The target is a bacterial transcriptional regulator of the Lrp/AsnC family.

Target sequence: MTVQAYILIQTDVGKAADVAKAIAALKGVTQSEDVTGPYDVIVRAEARSVDELGRLVIAEVQALEGISRTLTCPVVHI

Starting nanobody, numbered sequentially along the chain: EVQLVESGGGLVQAGGSLRLSCVASGITVSTALLAWYRQPPGNERDWVATIYRTVTGYADSVKGRFTVSRDNAKNTLYLQMNSLEPEDTATYYCWDYDRRIWGQGTLVTVSS

Backbone model:
Amino acid sequence: MTVQAYILIQTDVGKAADVAKAIAALKGVTQSEDVTGPYDVIVRAEARSVDELGRLVIAEVQALEGISRTLTCPVVHI
Amino acid sequence: EVQLVESGGGLVQAGGSLRLSCVASGITVSTALLAWYRQPPGNERDWVATIYRTVTGYADSVKGRFTVSRDNAKNTLYLQMNSLEPEDTATYYCWDYDRRIWGQGTLVTVSS
């Protein structure tokens, strides 16, 4: 009874570690790591519903200063 | 001992301003991951704003009206609330994410 997603995040220069730490503390976030490559932070998040995931992860993550782009990848279960 | 104590709440008319304070003991405000939450009457606590080092964030409902800040010398977190609306009526709490500690809250009532 949970939904999961990965969120790929680009940050402003020099902010990846601080952004990753701030995101790690948000409700529903299970992993948050600064990384190398085309994105700067990769987040795994869970919620009880798609609406809750959207509200908590997208709105709260995207509300942080220093984030320039996010890409949300819902996990597929079959 | 670790403690967060909020103050500055009160009754204010719509369109008015208030500044809330959260005084910390046993926590260094300049390096802590801190937030403001609010609990409207009969509802769950909602996130308002976060501050950590160089990163801040605001809920859409308060962006542009509220500003989170800190005074490191006084070890105090602030929330400046401008253009207050009746929907902002709530008990406001500060929160330390790492230590999982709430303050006791301060009531803000916005009258029309």
């Amino acid at each position: 009874m949970t939904v999961q997603a990965y969120i790929l995040i680009q940050t402003d220069v020099g902010k990846a570690a601080d952004v990753a730490k701030a995101i790690a503390a948000l409700k529903g976030v299970t992993q948050s790591e600064d990384v190398t490559g085309p994105y700067d932070v990769i987040v795994r998040a869970e919620a009880r519903s798609v609406d809750e995931l959207g509200r908590l992860v997208i709105a709260e993550v995207q509300a942080l200063e220093g984030i320039s782009r996010t890409l949300t990848c819902p996990v597929v279960h079959i | 001992e670790v403690q967060l104590v909020e103050s500055g709440g009160g009754l204010v008319q719509a369109g008015g301003s208030l500044r809330l304070s959260c005084v910390a003991s046993g926590i260094t405000v300049s390096t802590a991951l801190l937030a403001w939450y609010r609990q409207p009457p009969g509802n769950e606590r909602d996130w308002v704003a976060t501050i950590y080092r160089t990163v801040t964030g605001y809920a859409d409902s308060v962006k542009g009206r509220f500003t989170v800040s800190r005074d490191n010398a006084k070890n105090t977190l602030y929330l400046q609330m401008n253009s207050l609306e009746p929907e902002d009526t709530a008990t406001y709490y500060c929160w330390d994410y790492d230590r999982r500690i709430w303050g006791q809250g301060t009531l803000v009532t916005v009258s029309s």

Every structure and outcome here comes from a computed prediction of the interface, and none from a laboratory measurement.

Problem: With the starting nanobody as the baseline, do the binder replacements Gly57Thr and Tyr58Ile together increase predicted binding, decrease it or leave it unchanged?

Solution: They decrease it. In the baseline's CDR2 loop, Gly57 grazes target Ala63, Leu64 and Glu65, while Tyr58 forms a backbone-to-backbone hydrogen bond with target Ala63. The variant has no reliable placement on the target. Two β-branched residues may disturb this close approach of backbones, but their effects cannot be separated. Neither is kept.

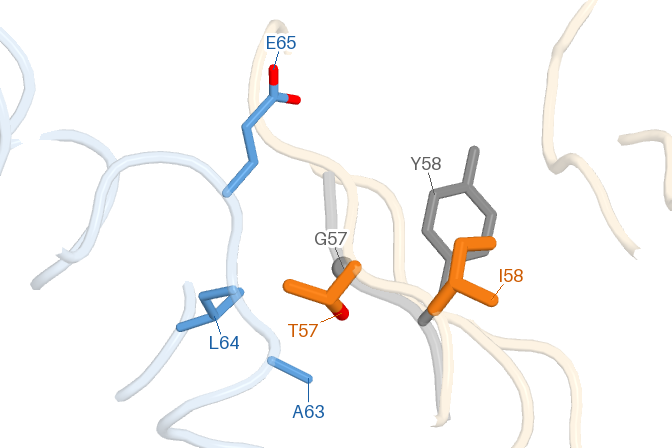
Gly57Thr and Tyr58Ile near target Ala63, Leu64 and Glu65, with old side chains gray, new ones orange and target residues blue. Here and below, any dashes link polar atoms that lie close in one sampled model; the text counts only contacts that most of the models share.

Problem: Hypothetically, would Tyr52Val make the nanobody better or worse at binding?

Solution: Worse, according to the prediction. The CDR2 ring of Tyr52 rests against Asp18 and Lys21 on a target helix, and with valine the complex becomes uncertain. A short, branched side chain probably cannot cover the same surface, so tyrosine stays.

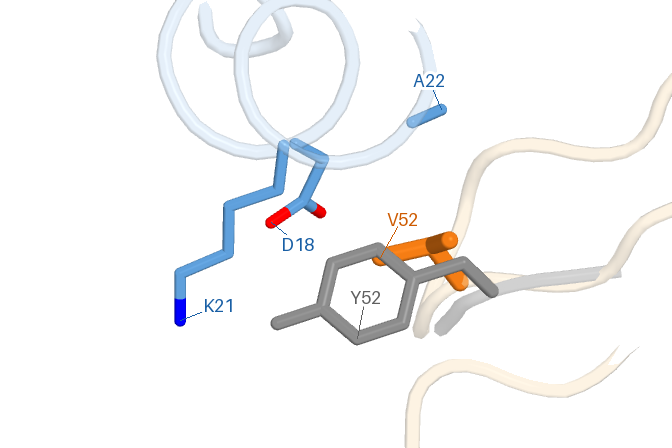
Tyr52Val beside target Asp18, Lys21 and Ala22.

Problem: Could you say whether Tyr52Asn is a favourable change for predicted binding?

Solution: No, it is unfavourable and is dropped. Asparagine could in principle hydrogen-bond with target Asp18 or Lys21, the ring's neighbours, yet no dependable binding mode emerges. A small polar group seems a poor substitute for a broad, flat face.

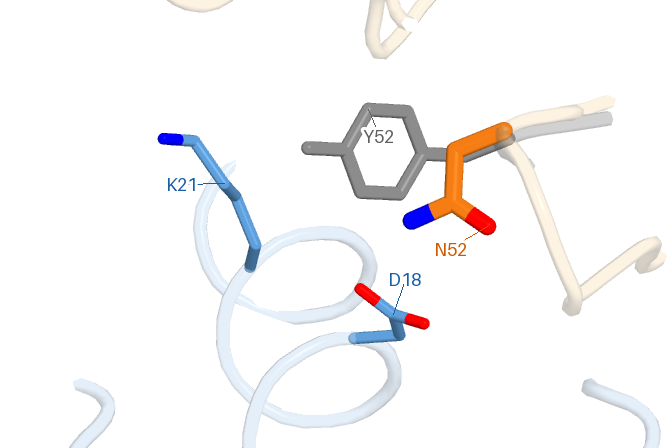
Tyr52Asn beside target Asp18 and Lys21.

Problem: Is the variant combining Tyr52Trp and Tyr97Ile a predicted gain or loss for binding?

Solution: Seemingly a loss. The pair enlarges the ring against target Asp18 and Lys21 and removes the CDR3 ring against target Ala25. The resulting complex is too uncertain to read, and either replacement could be responsible. The baseline is unchanged.

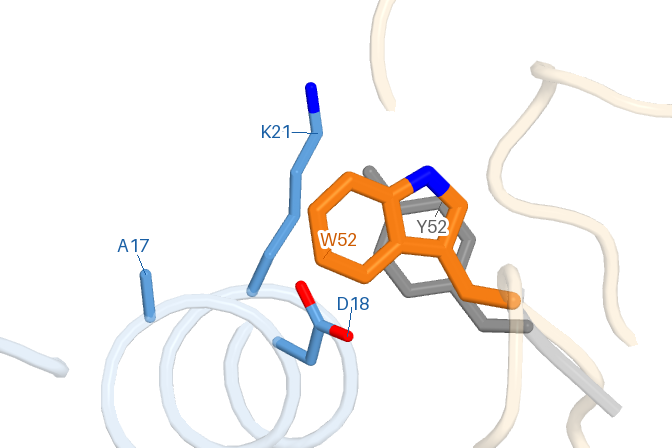
Tyr52Trp beside target Ala17, Asp18 and Lys21.

Problem: How would you classify the effect of Gly57Lys with Tyr97Leu on predicted binding: increased, decreased or unchanged?

Solution: Decreased. Lysine puts a long, charged chain where glycine skims target Ala63 to Glu65, and leucine replaces the ring touching target Ala25. Although lysine might be expected to suit the nearby glutamate, the nanobody finds no settled position. This step cannot apportion the blame, and both replacements are discarded.

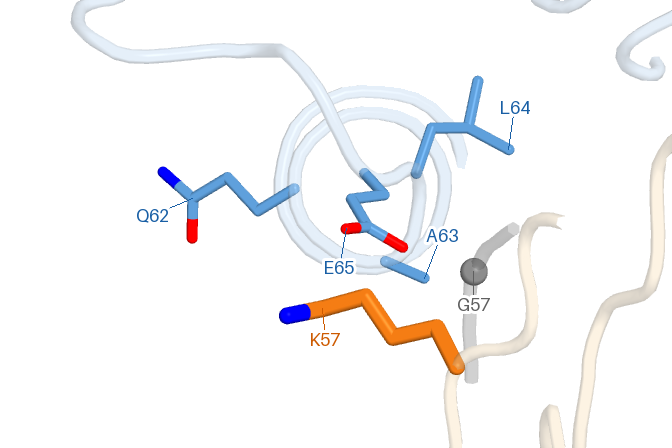
Gly57Lys beside target Gln62, Ala63, Leu64 and Glu65.

Problem: Would Tyr97Ile alone make modelled binding better or worse?

Solution: Worse, so it is not kept. Tyr97 leans on target Ala25, and isoleucine leaves no trustworthy arrangement of the two proteins. An aliphatic side chain is a reasonable partner for alanine, so the contacts do not explain this result.

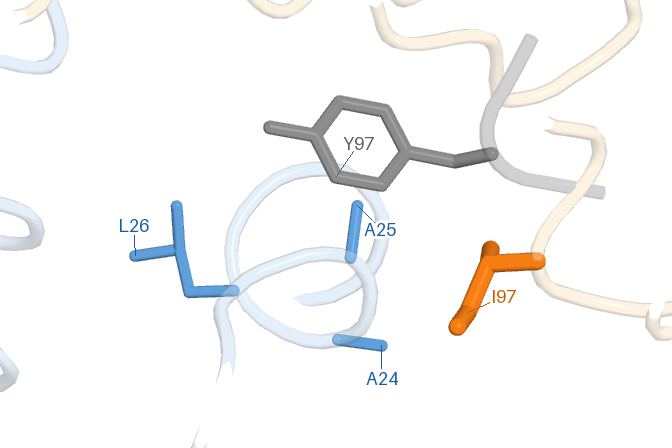
Tyr97Ile beside target Ala24, Ala25 and Leu26.

Problem: Is Val55Ile a favourable change for predicted binding?

Solution: It is neutral, and valine stays. In CDR2, Val55 lies against target Asp18, Val19 and Leu64. Isoleucine keeps the two hydrophobic partners and trades Asp18 for Lys15. The extra carbon appears to shift the contact without improving it.

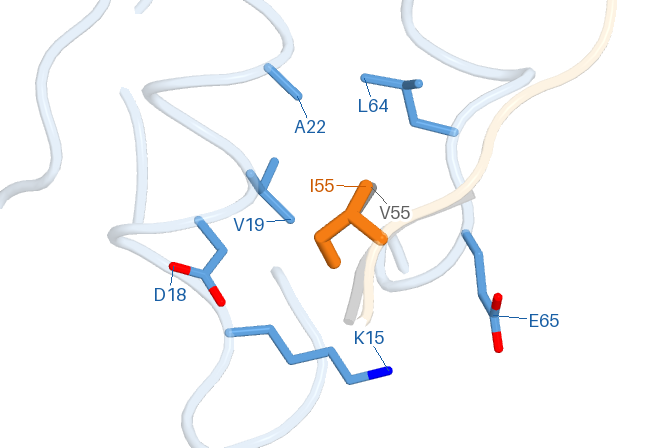
Val55Ile among target Lys15, Asp18, Val19, Ala22, Leu64 and Glu65.

Problem: In your view, is Gly57Asp a gain or a loss for predicted binding?

Solution: Seemingly a loss, and glycine remains. Its light contact with target Ala63 to Glu65 gives way to an unresolved complex. Aspartate may crowd that stretch, be repelled by target Glu60 and Glu65, or restrict a backbone that needs glycine's flexibility.

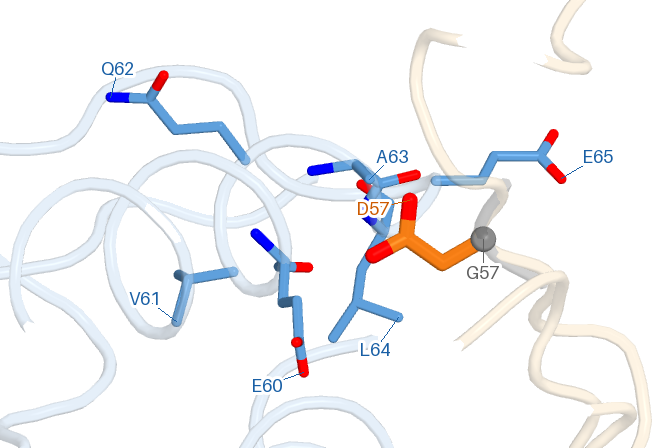
Gly57Asp, overlaid on the baseline pose, beside target Glu60 through Glu65.

Problem: Does Tyr97Val increase predicted binding, decrease it or leave it unchanged?

Solution: It increases it greatly, and this variant becomes the baseline. Valine touches target Ala24 as well as Ala25. In the binder's framework, Tyr37 gains hydrogen bonds to the backbone of target Ala25 and Lys27, and Glu44 gains a salt bridge with Lys27, while binder Val55 loses target Leu64. A compact side chain plausibly lets the framework settle against the target. Since the slightly longer isoleucine fares worse than tyrosine, the fit seems very particular.

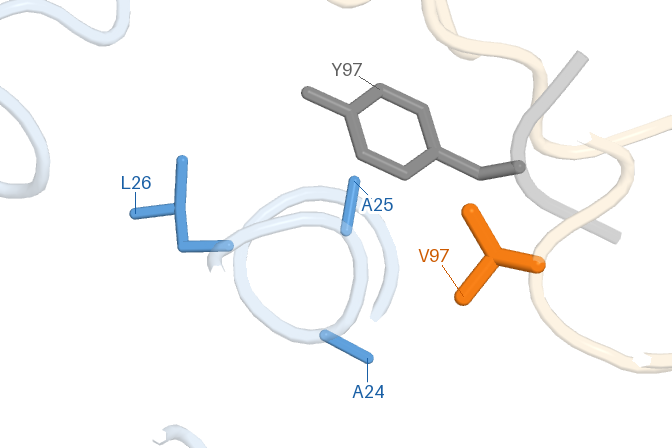
Tyr97Val beside target Ala24, Ala25 and Leu26.

Problem: Hypothetically, would Leu33Val make this baseline better or worse at binding?

Solution: Better, by prediction, and it joins Val97 in the baseline. Leu33 in CDR1 now touches target Lys21 and Ala22. Valine retains only Lys21, but binder Thr50 picks up Ala22. Changing the side chain's shape may let a neighbour sit more comfortably against the helix.

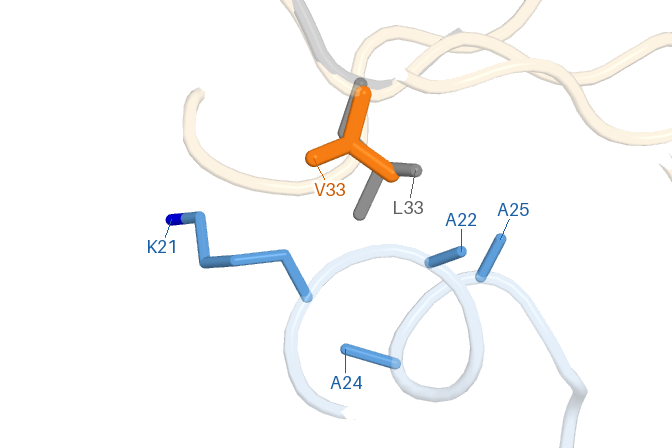
Leu33Val beside target Lys21, Ala22, Ala24 and Ala25.

Problem: Could you say whether Val33Ile is favourable for predicted binding?

Solution: It is neither favourable nor harmful, so valine stays. Both residues touch target Lys21. With isoleucine, binder Thr50 loses target Ala22 and binder Asp98 loses its salt bridge to Lys21, apparently at little cost. The Thr50 contact therefore cannot fully explain the previous step; β-branching, which valine and isoleucine share and leucine lacks, may matter more.

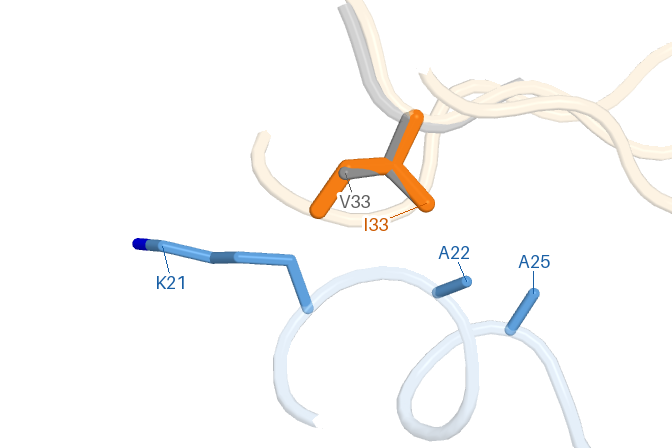
Val33Ile beside target Lys21, Ala22 and Ala25.

Problem: On the baseline carrying Val33 and Val97, is Val55Ile a predicted gain or loss?

Solution: Seemingly neither, and it is set aside. Valine here touches target Asp18, Val19 and Ala22, and isoleucine exchanges Val19 for Glu65. Binder Tyr37 also comes to rest against target Lys27, and binder Thr56 adds a backbone hydrogen bond with Glu65. Extra contacts evidently need not improve the prediction.

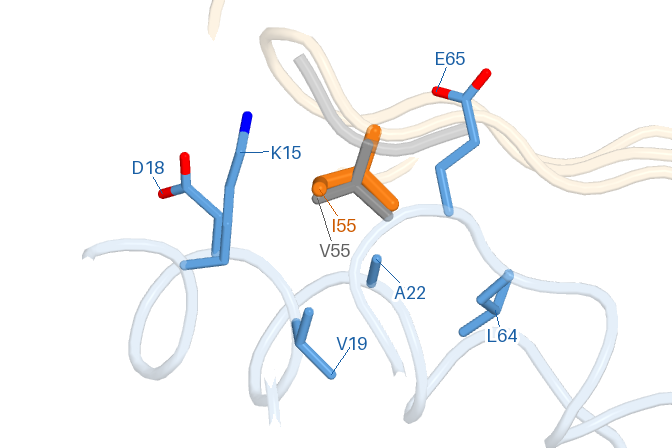
Val55Ile with target Lys15, Asp18, Val19, Ala22, Leu64 and Glu65.

Problem: How would you classify predicted binding after Asp98Glu: increased, decreased or unchanged?

Solution: Essentially unchanged, so the baseline keeps aspartate. Either acid at this CDR3 position forms a salt bridge with target Lys21. The flexible lysine can presumably accommodate the difference in reach.

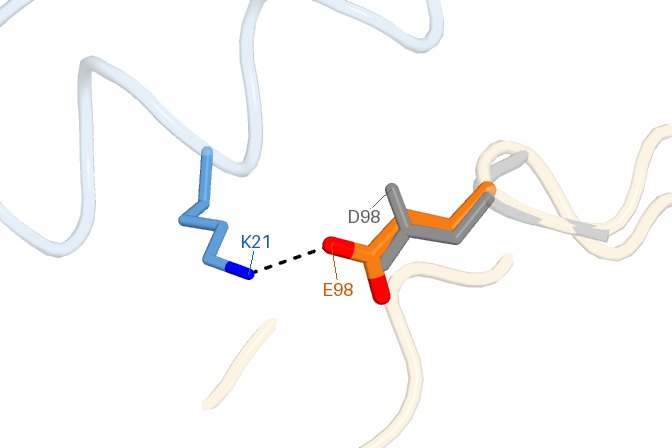
Asp98Glu beside target Lys21.

Problem: Would Tyr52Trp together with Gly57Ala make modelled binding better or worse?

Solution: Much worse, and neither is kept. Tyr52 now covers target Asp18, Lys21 and Ala22, while Gly57 brushes target Ala63 and Leu64. With bulk added at both sites, no credible complex is found. Crowding is plausible, but this step does not show where.

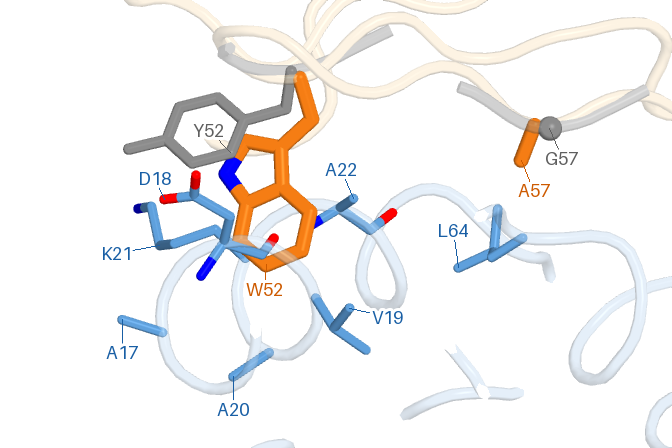
Tyr52Trp and Gly57Ala, overlaid on the baseline pose, near target Ala17 through Ala22 and Leu64.

Problem: Is combining Arg53Asn and Val55Lys favourable for predicted binding?

Solution: No, it is strongly unfavourable and is dropped. Arg53 in CDR2 lies against target Asp18 and forms a salt bridge with it, which neutral asparagine cannot do. Lysine brings a charge to where valine meets target Asp18, Val19 and Ala22, a partly hydrophobic patch. Either change could account for the loss of a well-defined complex.

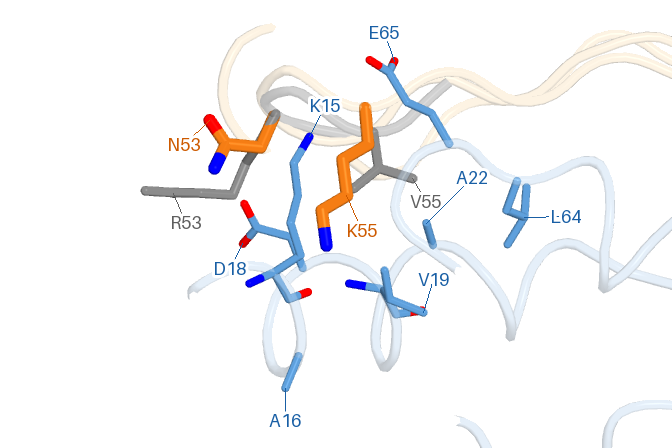
Arg53Asn and Val55Lys, overlaid on the baseline pose, near target Lys15, Asp18, Val19 and Ala22.

Problem: Is Tyr52Trp by itself a gain or a loss for predicted binding?

Solution: Seemingly a large loss, so tyrosine stays. Its contacts with target Asp18, Lys21 and Ala22 give way to an uncertain placement, suggesting that the double ring is too bulky here. Tryptophan alone is thus enough to spoil the prediction, and its pairing with Gly57Ala says little about alanine.

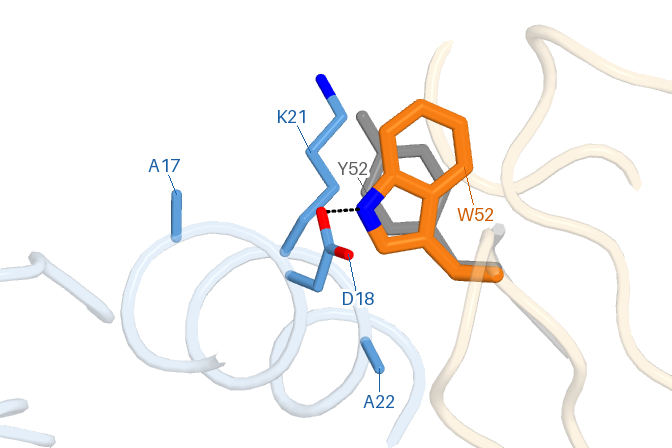
Tyr52Trp beside target Ala17, Asp18, Lys21 and Ala22.

Problem: Do the binder replacements Ala59Tyr and Asp98Glu together increase predicted binding, decrease it or leave it unchanged?

Solution: They increase it, and both enter the baseline. Binder Ala59, in the CDR2 region, has no consistent partner, whereas tyrosine reaches the target's own Ala59 and Glu60. Glu98 preserves the salt bridge with target Lys21. Because Asp98Glu alone is neutral on the same baseline, the gain probably comes from the ring covering additional helix surface.

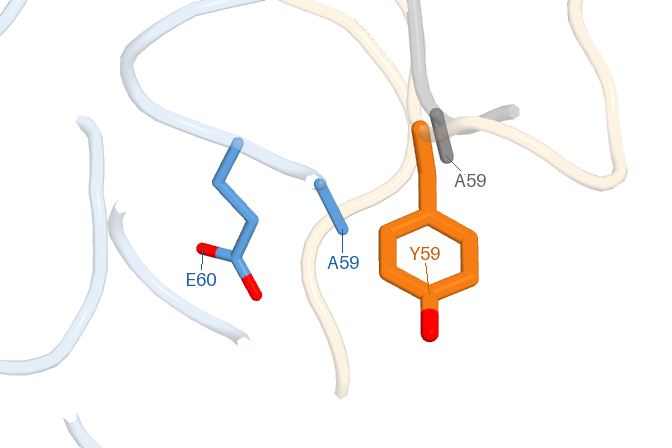
Binder Ala59Tyr beside target Ala59 and Glu60.

Problem: Hypothetically, would Tyr52Phe make the nanobody better or worse at binding?

Solution: Neither, as modelled, and tyrosine is retained. Phenylalanine touches the same target residues, Asp18, Lys21 and Ala22. The hydroxyl appears dispensable, while the results with valine, asparagine and tryptophan point to a need for a single aromatic ring.

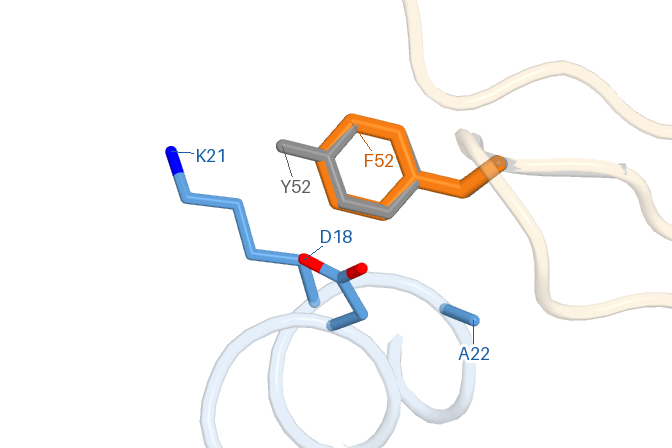
Tyr52Phe beside target Asp18, Lys21 and Ala22.

Problem: Could you say whether Ala35Val with Tyr59Phe is favourable for predicted binding?

Solution: No, the pair is strongly unfavourable and is discarded. Binder Ala35, in the CDR1 region, only just reaches target Ala25, and Tyr59 rests against target Ala59 and Glu60. The variant cannot be placed reliably. Valine may crowd the interface, or the lost hydroxyl may matter; neither replacement is tested alone.

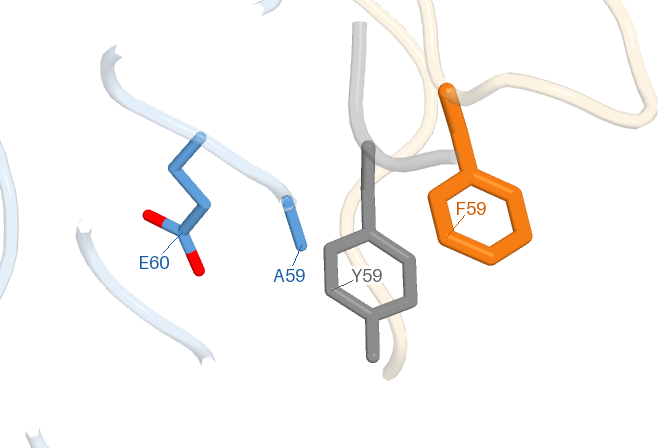
Binder Tyr59Phe beside target Ala59 and Glu60.

The best design overall carries Leu33Val, Ala59Tyr, Tyr97Val and Asp98Glu. It is predicted to bind far better than the starting nanobody, with a confidently modelled interface.

Final sequence: EVQLVESGGGLVQAGGSLRLSCVASGITVSTAVLAWYRQPPGNERDWVATIYRTVTGYYDSVKGRFTVSRDNAKNTLYLQMNSLEPEDTATYYCWDVERRIWGQGTLVTVSS

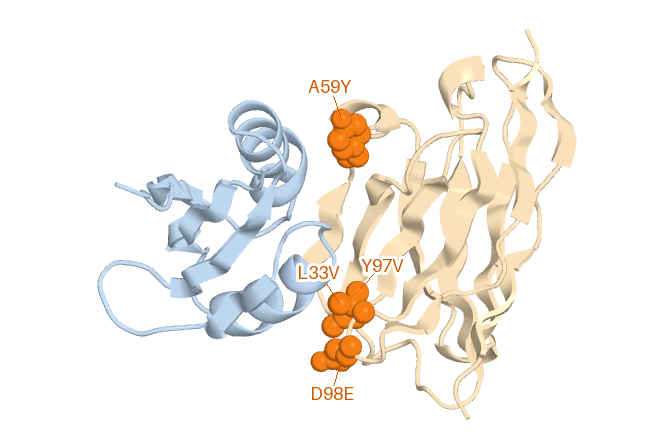
The whole final complex, with the target pale blue, the binder pale orange and side chains that differ from the start shown as orange spheres.

Against this target, the predictions favour close-fitting side chains along the helix from Lys15 to Ala25. On the binder, that means valine at 97 against target Ala24 and Ala25, valine or isoleucine at 33 and 55, and tyrosine or phenylalanine at 52. Binder Tyr59 extends the interface to target Ala59 and Glu60, beside the patch covered by framework Trp47.

The favoured design also matches the target's charges: binder Arg53 meets Asp18, either acid at 98 meets Lys21, and Glu44 meets Lys27. Binder Tyr37 hydrogen-bonds to the target backbone at Ala25 and Lys27, Thr54 to target Lys15, and Thr56 to target Glu65, though these hydrogen-bonding residues are never varied.

The predictions argue against valine, asparagine or tryptophan at binder position 52, isoleucine or the original tyrosine at 97, and aspartate at 57, where glycine is the safest choice. Arg53Asn with Val55Lys and Ala35Val with Tyr59Phe are also disfavoured, although that evidence applies only to the pairs.